# Tuning a minibinder against a Bacillaceae flagellar protein

The target is a flagellar protein from Bacillaceae. Its binding site combines a helix, largely hydrophobic strands and the neighboring loops.

Target sequence: MNKLGFQANPAHVLSQPKLPLRQKPIIQQGFQHHFQAAVSPTEKLTISKHAQMRMNERNIQIAPQTWGKIEGKANEAKKMGVTESLIITDNAALIISTKNNKVITVMDRDEASSQIFTNINGTIILD

Starting minibinder: SRAEAMRYLRKLRELAKKQPKLKGRAPLYSEAIEKLDKRPDNPETEKLIRILALNMKNAVRRAEQ

Predicted structure:
């Protein structure tokens, strides 16, 4: 049986149209999209297309403040000579290239507990 | 046992300190081990210990090559 279409959910591009509601009952004036961009004094991470797809497939959401912690720890690890790090949060595990400042992939913690990551040379636990 | 698992992590850290490619990362491993040592003894912590142990073991093995 084919899984329908959460991949095919086109509704949330980054530049939202000004239409107030598309999927849910009326939300008055507040948009969830009111978060400020990440404010980090360190190098920012980009998220690879692969990592974004995995986050969508696994329904993994990482709060902006958690992204800030991830970026900070990745920068610390980079200064220690780490080139690729596993970073574990309360609901996810991320593989991050500190060399390229990129999130390579994301998975849930159960998946991470059963895998050997051949290229990582640092492991960080946030929670 | 939890104590045996924590002792194994510390052994892996000491092996990592002997590898020139990894010795600068020992504080990172120490921080992770300390965080795990403070966590309650439950299945979630066991999972985190396994993740750290597997990744440290693999990193040491690759550095020996």
């Amino acid at each position: 049986m084919n899984k329908l279409g959460f991949q095919a959910n086109p509704a949330h591009v980054l530049s939202q149209p000004k239409l107030p509601l598309r999927q849910k009952p009326i939300i008055q004036q507040g948009f969830q999209h009111h978060f400020q961009a990440a404010v980090s004094p360190t190098e920012k991470l980009t998220i690879s297309k692969h990592a974004q797809m995995r986050m969508n497939e696994r329904n993994i959401q990482i709060a902006p403040q958690t992204w800030g912690k991830i970026e900070g720890k990745a920068n610390e690890a980079k200064k220690m000579g780490v080139t690729e790090s596993l970073i574990i949060t309360d609901n996810a595990a991320l593989i991050i290239s500190t060399k390229n400042n990129k999130v390579i992939t994301v998975m849930d913690r159960d998946e991470a507990s059963s895998q050997i990551f051949t290229n990582i040379n640092g492991t960080i636990i946030l929670d | 046992s939890r104590a045996e698992a924590m002792r194994y992590l510390r052994k892996l850290r000491e092996l990592a300190k002997k590898q020139p490619k990894l010795k600068g990362r020992a504080p990172l491993y120490s921080e992770a081990i300390e965080k795990l040592d403070k966590r309650p003894d439950n299945p979630e912590t066991e999972k985190l210990i396994r993740i750290l142990a597997l990744n440290m073991k693999n990193a040491v093995r690759r550095a020996e090559q």

All structures and binding effects described here are computed rather than measured. Each mutant is made from the working design, the best so far, and replaces it only if predicted to bind better. Residues numbered up to 65 are the binder's, and all higher numbers are the target's.

## R62W

The R62W mutant's affinity is estimated to be lower than the starting design's. Arg62, on binder helix 3, hydrogen-bonds to the backbone of target Thr118. With tryptophan there, the binder cannot be placed reliably, so its new contacts are unknown.

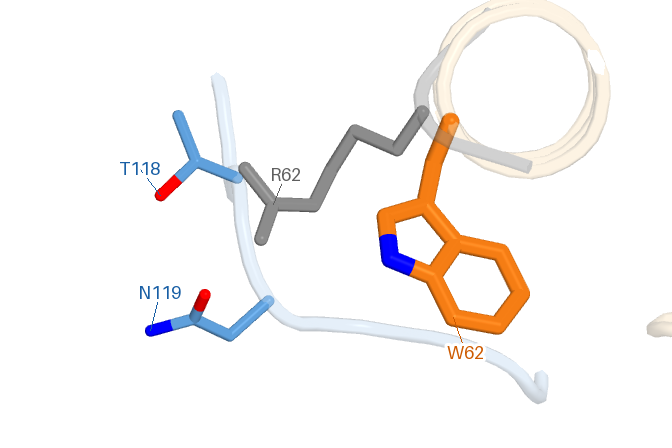
R62W near target Thr118 and Asn119, with the old side chain gray, the new one orange and target residues blue. Throughout, dashed lines are the polar contacts of just the one model drawn; some don't hold up in repeat predictions, and the text doesn't count them.

## A59N

Think of A59N as a large upgrade to predicted binding. Ala59 has no stable contact, whereas asparagine hydrogen-bonds to the backbone of target Ile120. Its amide probably satisfies a polar loop group that a methyl cannot, outweighing the lost contact between Leu28 and target Ile124. A59N joins the working design.

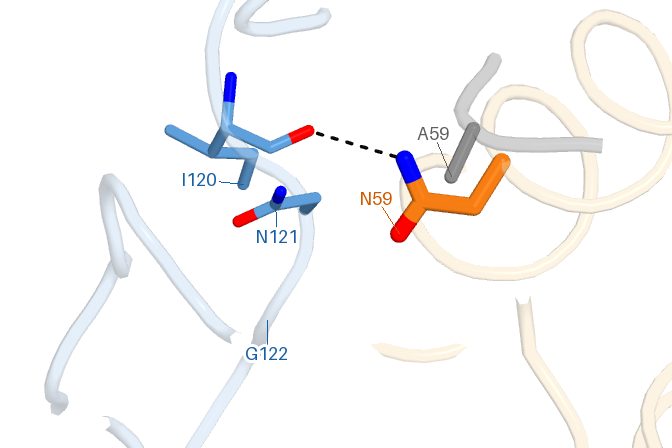
A59N near target Ile120, Asn121 and Gly122.

## E44D/L52E/R62F

Once E44D/L52E/R62F is introduced, the modelled interaction weakens sharply, leaving no dependable pose. In the working design, Glu44 pairs with target Arg109, Leu52 rests against Thr123, and Arg62 bonds to Thr118. Burying a charge at 52 may be costly, but the changes are not separated.

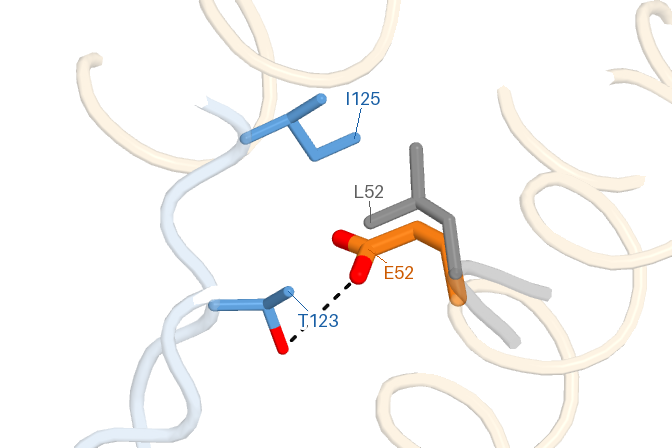
L52E near target Thr123 and Ile125.

## E31D

If E31D is introduced, binding is expected to weaken. On helix 2, aspartate keeps the salt bridge to target Lys73 and escapes the like charge of Glu76. However, Leu28 moves from target Ala77 and Met80 to Gly122 and Ile124, suggesting that the shorter bridge costs favorable packing.

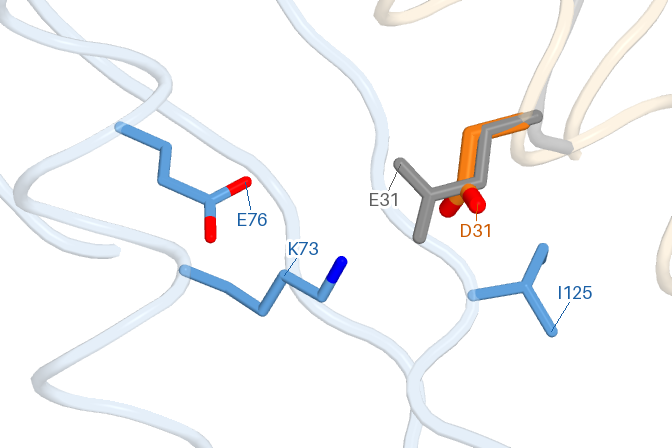
E31D near target Lys73, Glu76 and Ile125.

## L48W/R62H

The L48W/R62H pair seems to do little to predicted binding, and is not kept. The pose shifts, with position 48 trading target Arg109 and Ile125 for Ile88 and Ala112, while His62 loses the Thr118 bond. New packing may offset that loss.

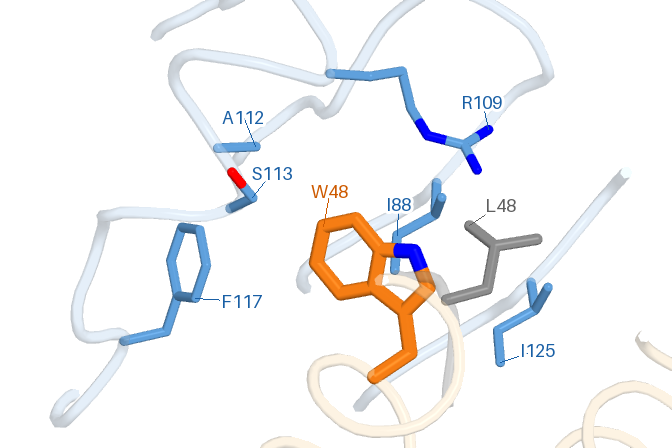
L48W near target Ile88, Arg109, Ala112 and Ile125.

## R25Y/R62Y

The R25Y/R62Y mutant shows far poorer predicted binding and no trustworthy pose. Both arginines hydrogen-bond to target backbone, Arg25 at Gly81 and Asn121, and Arg62 at Thr118. Rigid rings probably cannot reproduce the reach of these flexible donors.

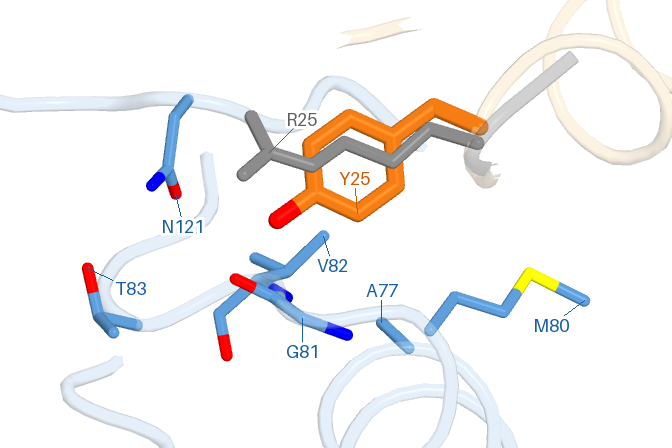
R25Y, laid onto the earlier design's pose, near target Met80, Gly81 and Asn121.

## R25H/P27W/K47N

The affinity of R25H/P27W/K47N is estimated to be far below the working design's. His25 keeps target Val82 and Asn121 but loses Met80 and Gly81, while Trp27 touches Met80 as proline does. Asn47 gives up the salt bridge to Asp110. Lost polar contacts may outweigh the gains elsewhere on helix 3.

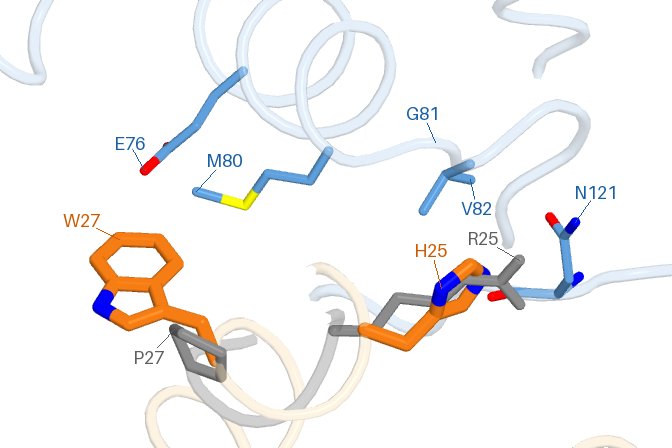
R25H and P27W near target Met80, Gly81 and Asn121.

## L36Y/N59H/R62H

Think of L36Y/N59H/R62H as a major downgrade to computed binding. It replaces Leu36, which lies against target Ile125, along with the side chains bonding to the Ile120 and Thr118 backbone. The resulting pose is too uncertain to show which change matters most.

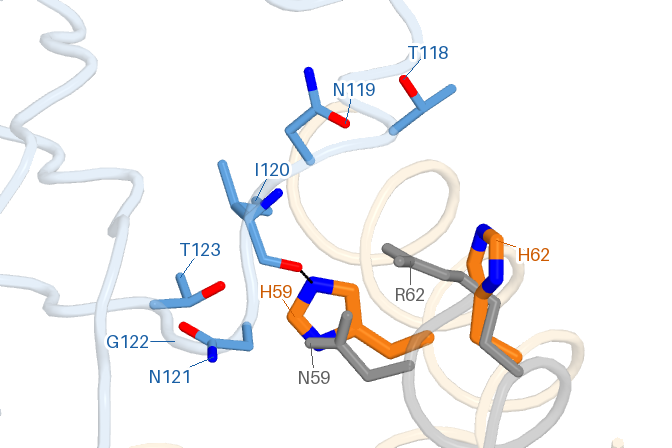
N59H and R62H near target Thr118, Asn119 and Ile120.

## R25K/L36I/L54Y

With R25K/L36I/L54Y in place, the predicted interaction weakens greatly. Ile36 still meets target Ile125, but Tyr54 loses leucine's contact with Ile116. Lys25 stays positive yet lacks arginine's backbone bonds, hinting that charge alone is insufficient there, though the other changes may contribute.

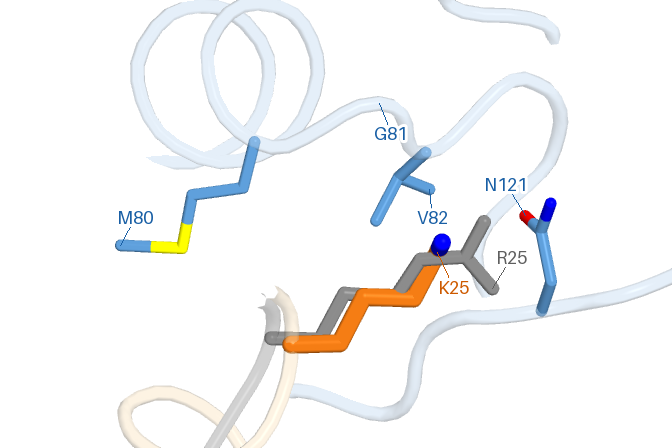
R25K near target Gly81, Val82 and Asn121.

## E31Q/N55M

If the binder takes E31Q/N55M, binding is expected to fall steeply, and no clear pose emerges. Glutamine lacks the charge that pairs with target Lys73, and methionine cannot replace the hydrogen bond from Asn55 to the Phe117 backbone. Either loss could be responsible.

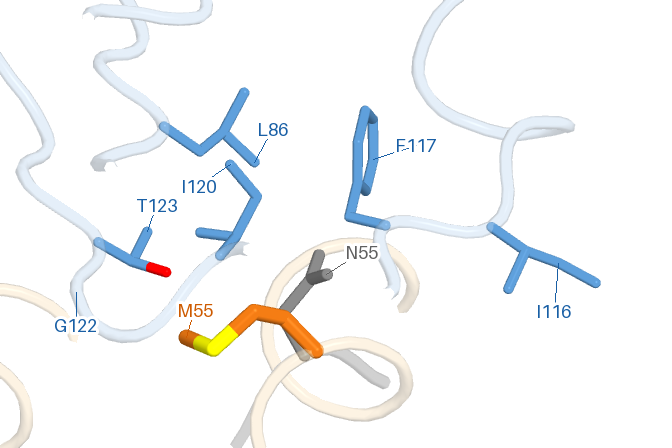
N55M near target Ile116, Phe117 and Ile120.

## R25A/E31R/K35M

The R25A/E31R/K35M changes seem to hurt modelled binding badly. Ala25 only grazes the loops that arginine grips. Arg31 pairs with target Glu76 but faces the positive Lys73, and Met35 exchanges a bond to the Ile125 backbone for packing against Ile125 and Asp127. The new contacts apparently fail to compensate.

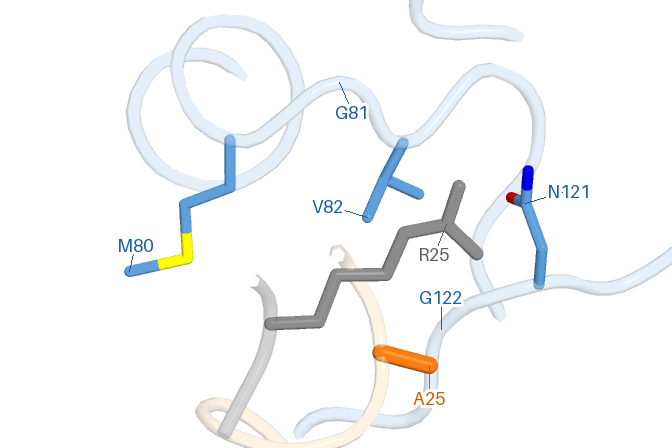
R25A near target Val82, Asn121 and Gly122.

## R25F

The R25F mutant shows poorer computed binding. Phenylalanine lies against target Gly81, Val82 and Asn121, but loses the backbone hydrogen bonds and the Met80 contact. Made alone, this change suggests that covering the patch is no substitute for bonding to it.

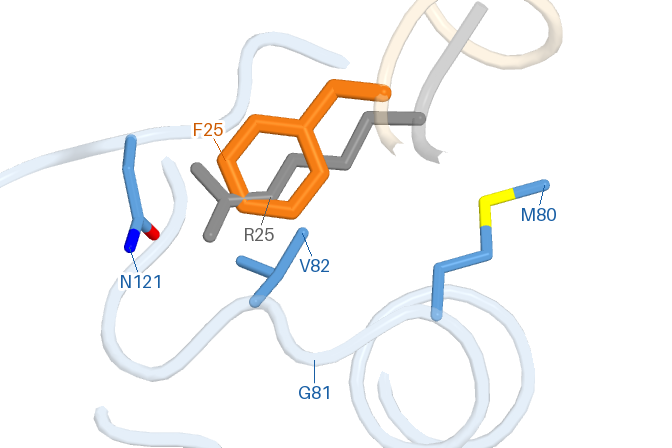
R25F near target Met80, Gly81, Val82 and Asn121.

## K35E

The K35E mutant's affinity is estimated to be much lower than the working design's, and its placement is unresolved. Lys35 hydrogen-bonds to the backbone of target Ile125. Glutamate cannot donate such a bond and may also be repelled by nearby Asp127.

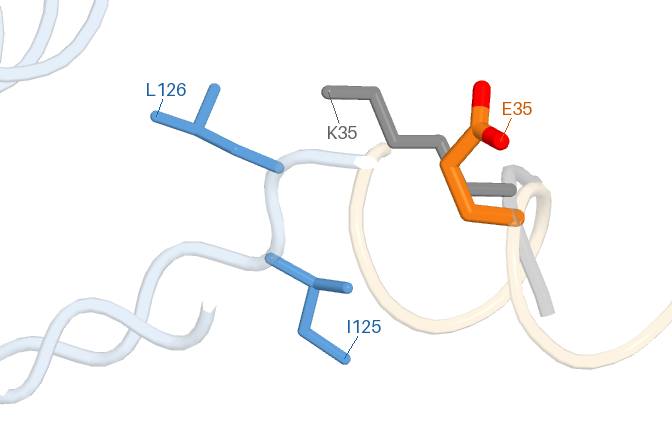
K35E near target Ile125 and Leu126.

## G24F/K35S

Think of G24F/K35S as a severe predicted downgrade, with no convincing pose. Gly24 just brushes target Met80, so a ring may crowd that spot, while serine may be too short to reach Ile125 as lysine does.

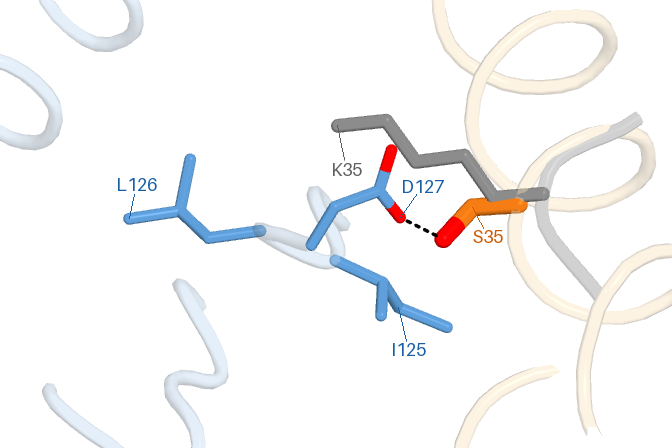
K35S near target Ile125, Leu126 and Asp127.

## L28Y

Once L28Y is introduced, the computed interaction weakens drastically. Leu28 nestles against Ala77 and Met80 on the target helix. Tyrosine is plausibly too large or polar for that space, although there is no reliable pose to confirm it.

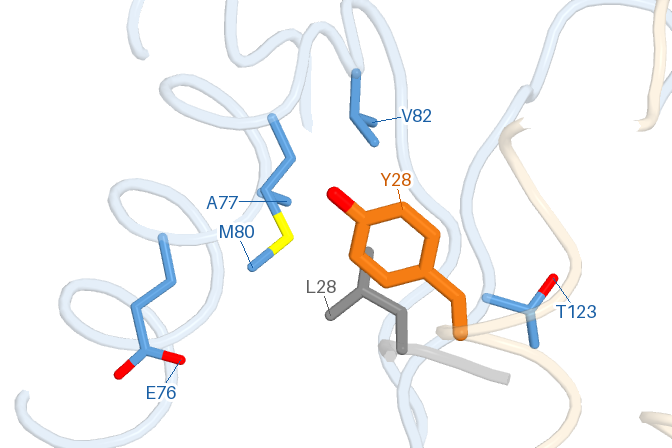
L28Y near target Ala77, Met80 and Val82.

## L54K

If L54K is introduced, binding is expected to improve. Leucine's contact with target Ile116 gives way to a hydrogen bond from lysine to the Gln115 backbone, suggesting that this loop edge suits a long polar side chain. Meanwhile, Leu48 gains target Ile88, and Lys35 switches from bonding with Ile125 to packing against it. L54K is carried forward.

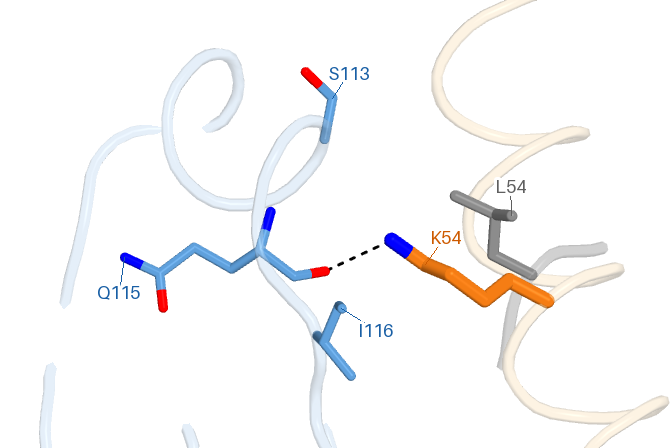
L54K near target Ser113, Gln115 and Ile116.

## I49Y/R50E

The I49Y/R50E pair seems to help predicted binding, and both changes are kept. Neither position holds a stable target contact before or after, so direct contacts do not explain the gain. Helix 2 may settle differently, since Ala32 now meets target Ile125 and Lys35 reaches Asp127, while Pro27 leaves Met80.

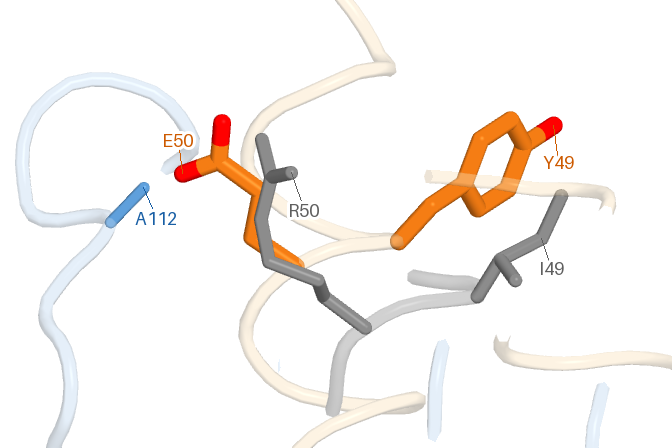
I49Y and R50E with target Ala112, the old binder laid onto the new pose.

## L28I/I51L/E64Q

The L28I/I51L/E64Q mutant shows better predicted binding and becomes the working design. Ile28 keeps target Met80 and trades Gly122 for Ala77. Leu51 adds Met107 and Gln115 to the existing Ala112 contact, while position 64 stays off the interface. Altered branching may improve the hydrophobic fit, but no single change can be credited.

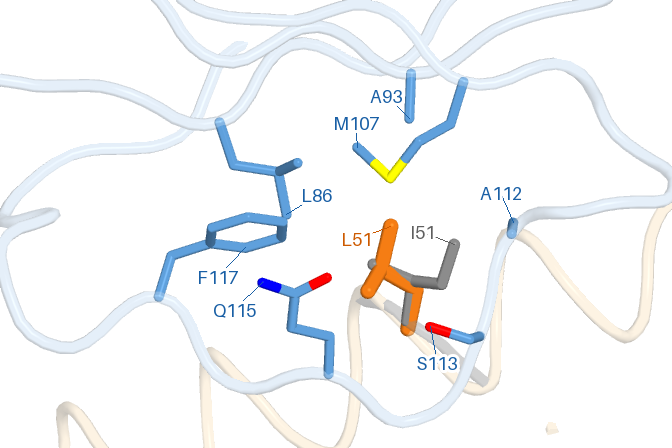
I51L near target Met107, Ala112 and Gln115.

## K23V/L51I/N58A

The affinity of K23V/L51I/N58A is estimated to be far lower than the working design's. Ile51 leaves target Met107 and Gln115 for Ile88, Arg109 and Ser113, and Ala58 scarcely reaches Ile116, where asparagine packs. Position 23 has no stable contact either way. Poorer fit along helix 3 is a plausible cause.

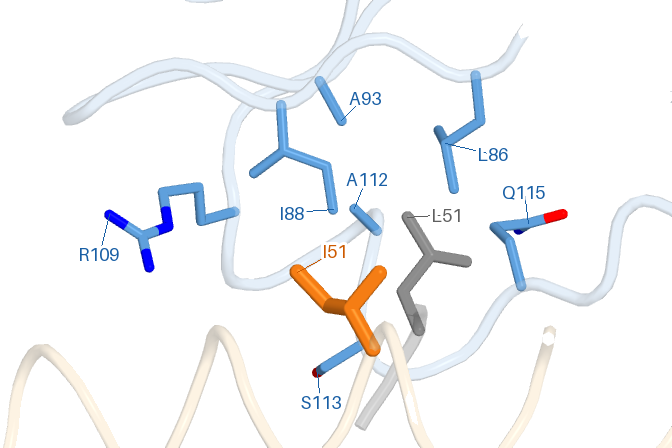
L51I near target Ile88, Arg109, Ala112 and Gln115.

## What this target wants from a binder

The best design carries L28I/I49Y/R50E/I51L/L54K/A59N/E64Q. It is predicted to bind far better than the start, with a confidently modelled interface.

Final sequence: SRAEAMRYLRKLRELAKKQPKLKGRAPIYSEAIEKLDKRPDNPETEKLYELLAKNMKNNVRRAQQ

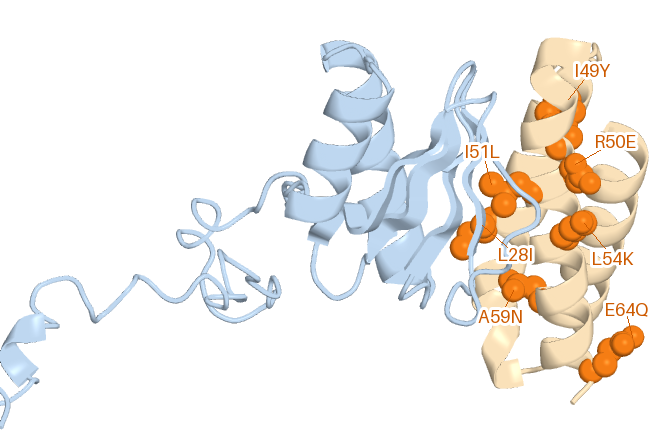
The final complex, with the target pale blue, the binder pale orange and side chains that differ from the start as orange spheres.

The predictions favor polar side chains that hydrogen-bond to the backbone of the target's loops. Binder Arg25 reaches Gly81, Asn55 reaches Gln115 and Phe117, Asn59 reaches Ile120, and Arg62 reaches Thr118 and Ile120. Lysine is preferred to leucine at 54, although in the final model it rests against Ser114 without its earlier bond.

For packing, they favor medium-sized aliphatic residues: binder Ile28 against Ala77 and Met80, Leu36 against Ile125, and Leu48, Leu51 and Leu52 across the surface formed by Ile88, Ala92, Ala93 and Met107. Complementary charges surround this core, with binder Glu31, Lys35 and Glu44 pairing with target Lys73, Asp127 and Arg109, respectively.

Single changes argue against the aromatic replacements tried at binder positions 25, 28 and 62, a shorter acid at 31 and a negative charge at 35. Combined changes suggest, less firmly, avoiding a charge at 52 and preserving the asparagines at 55 and 58.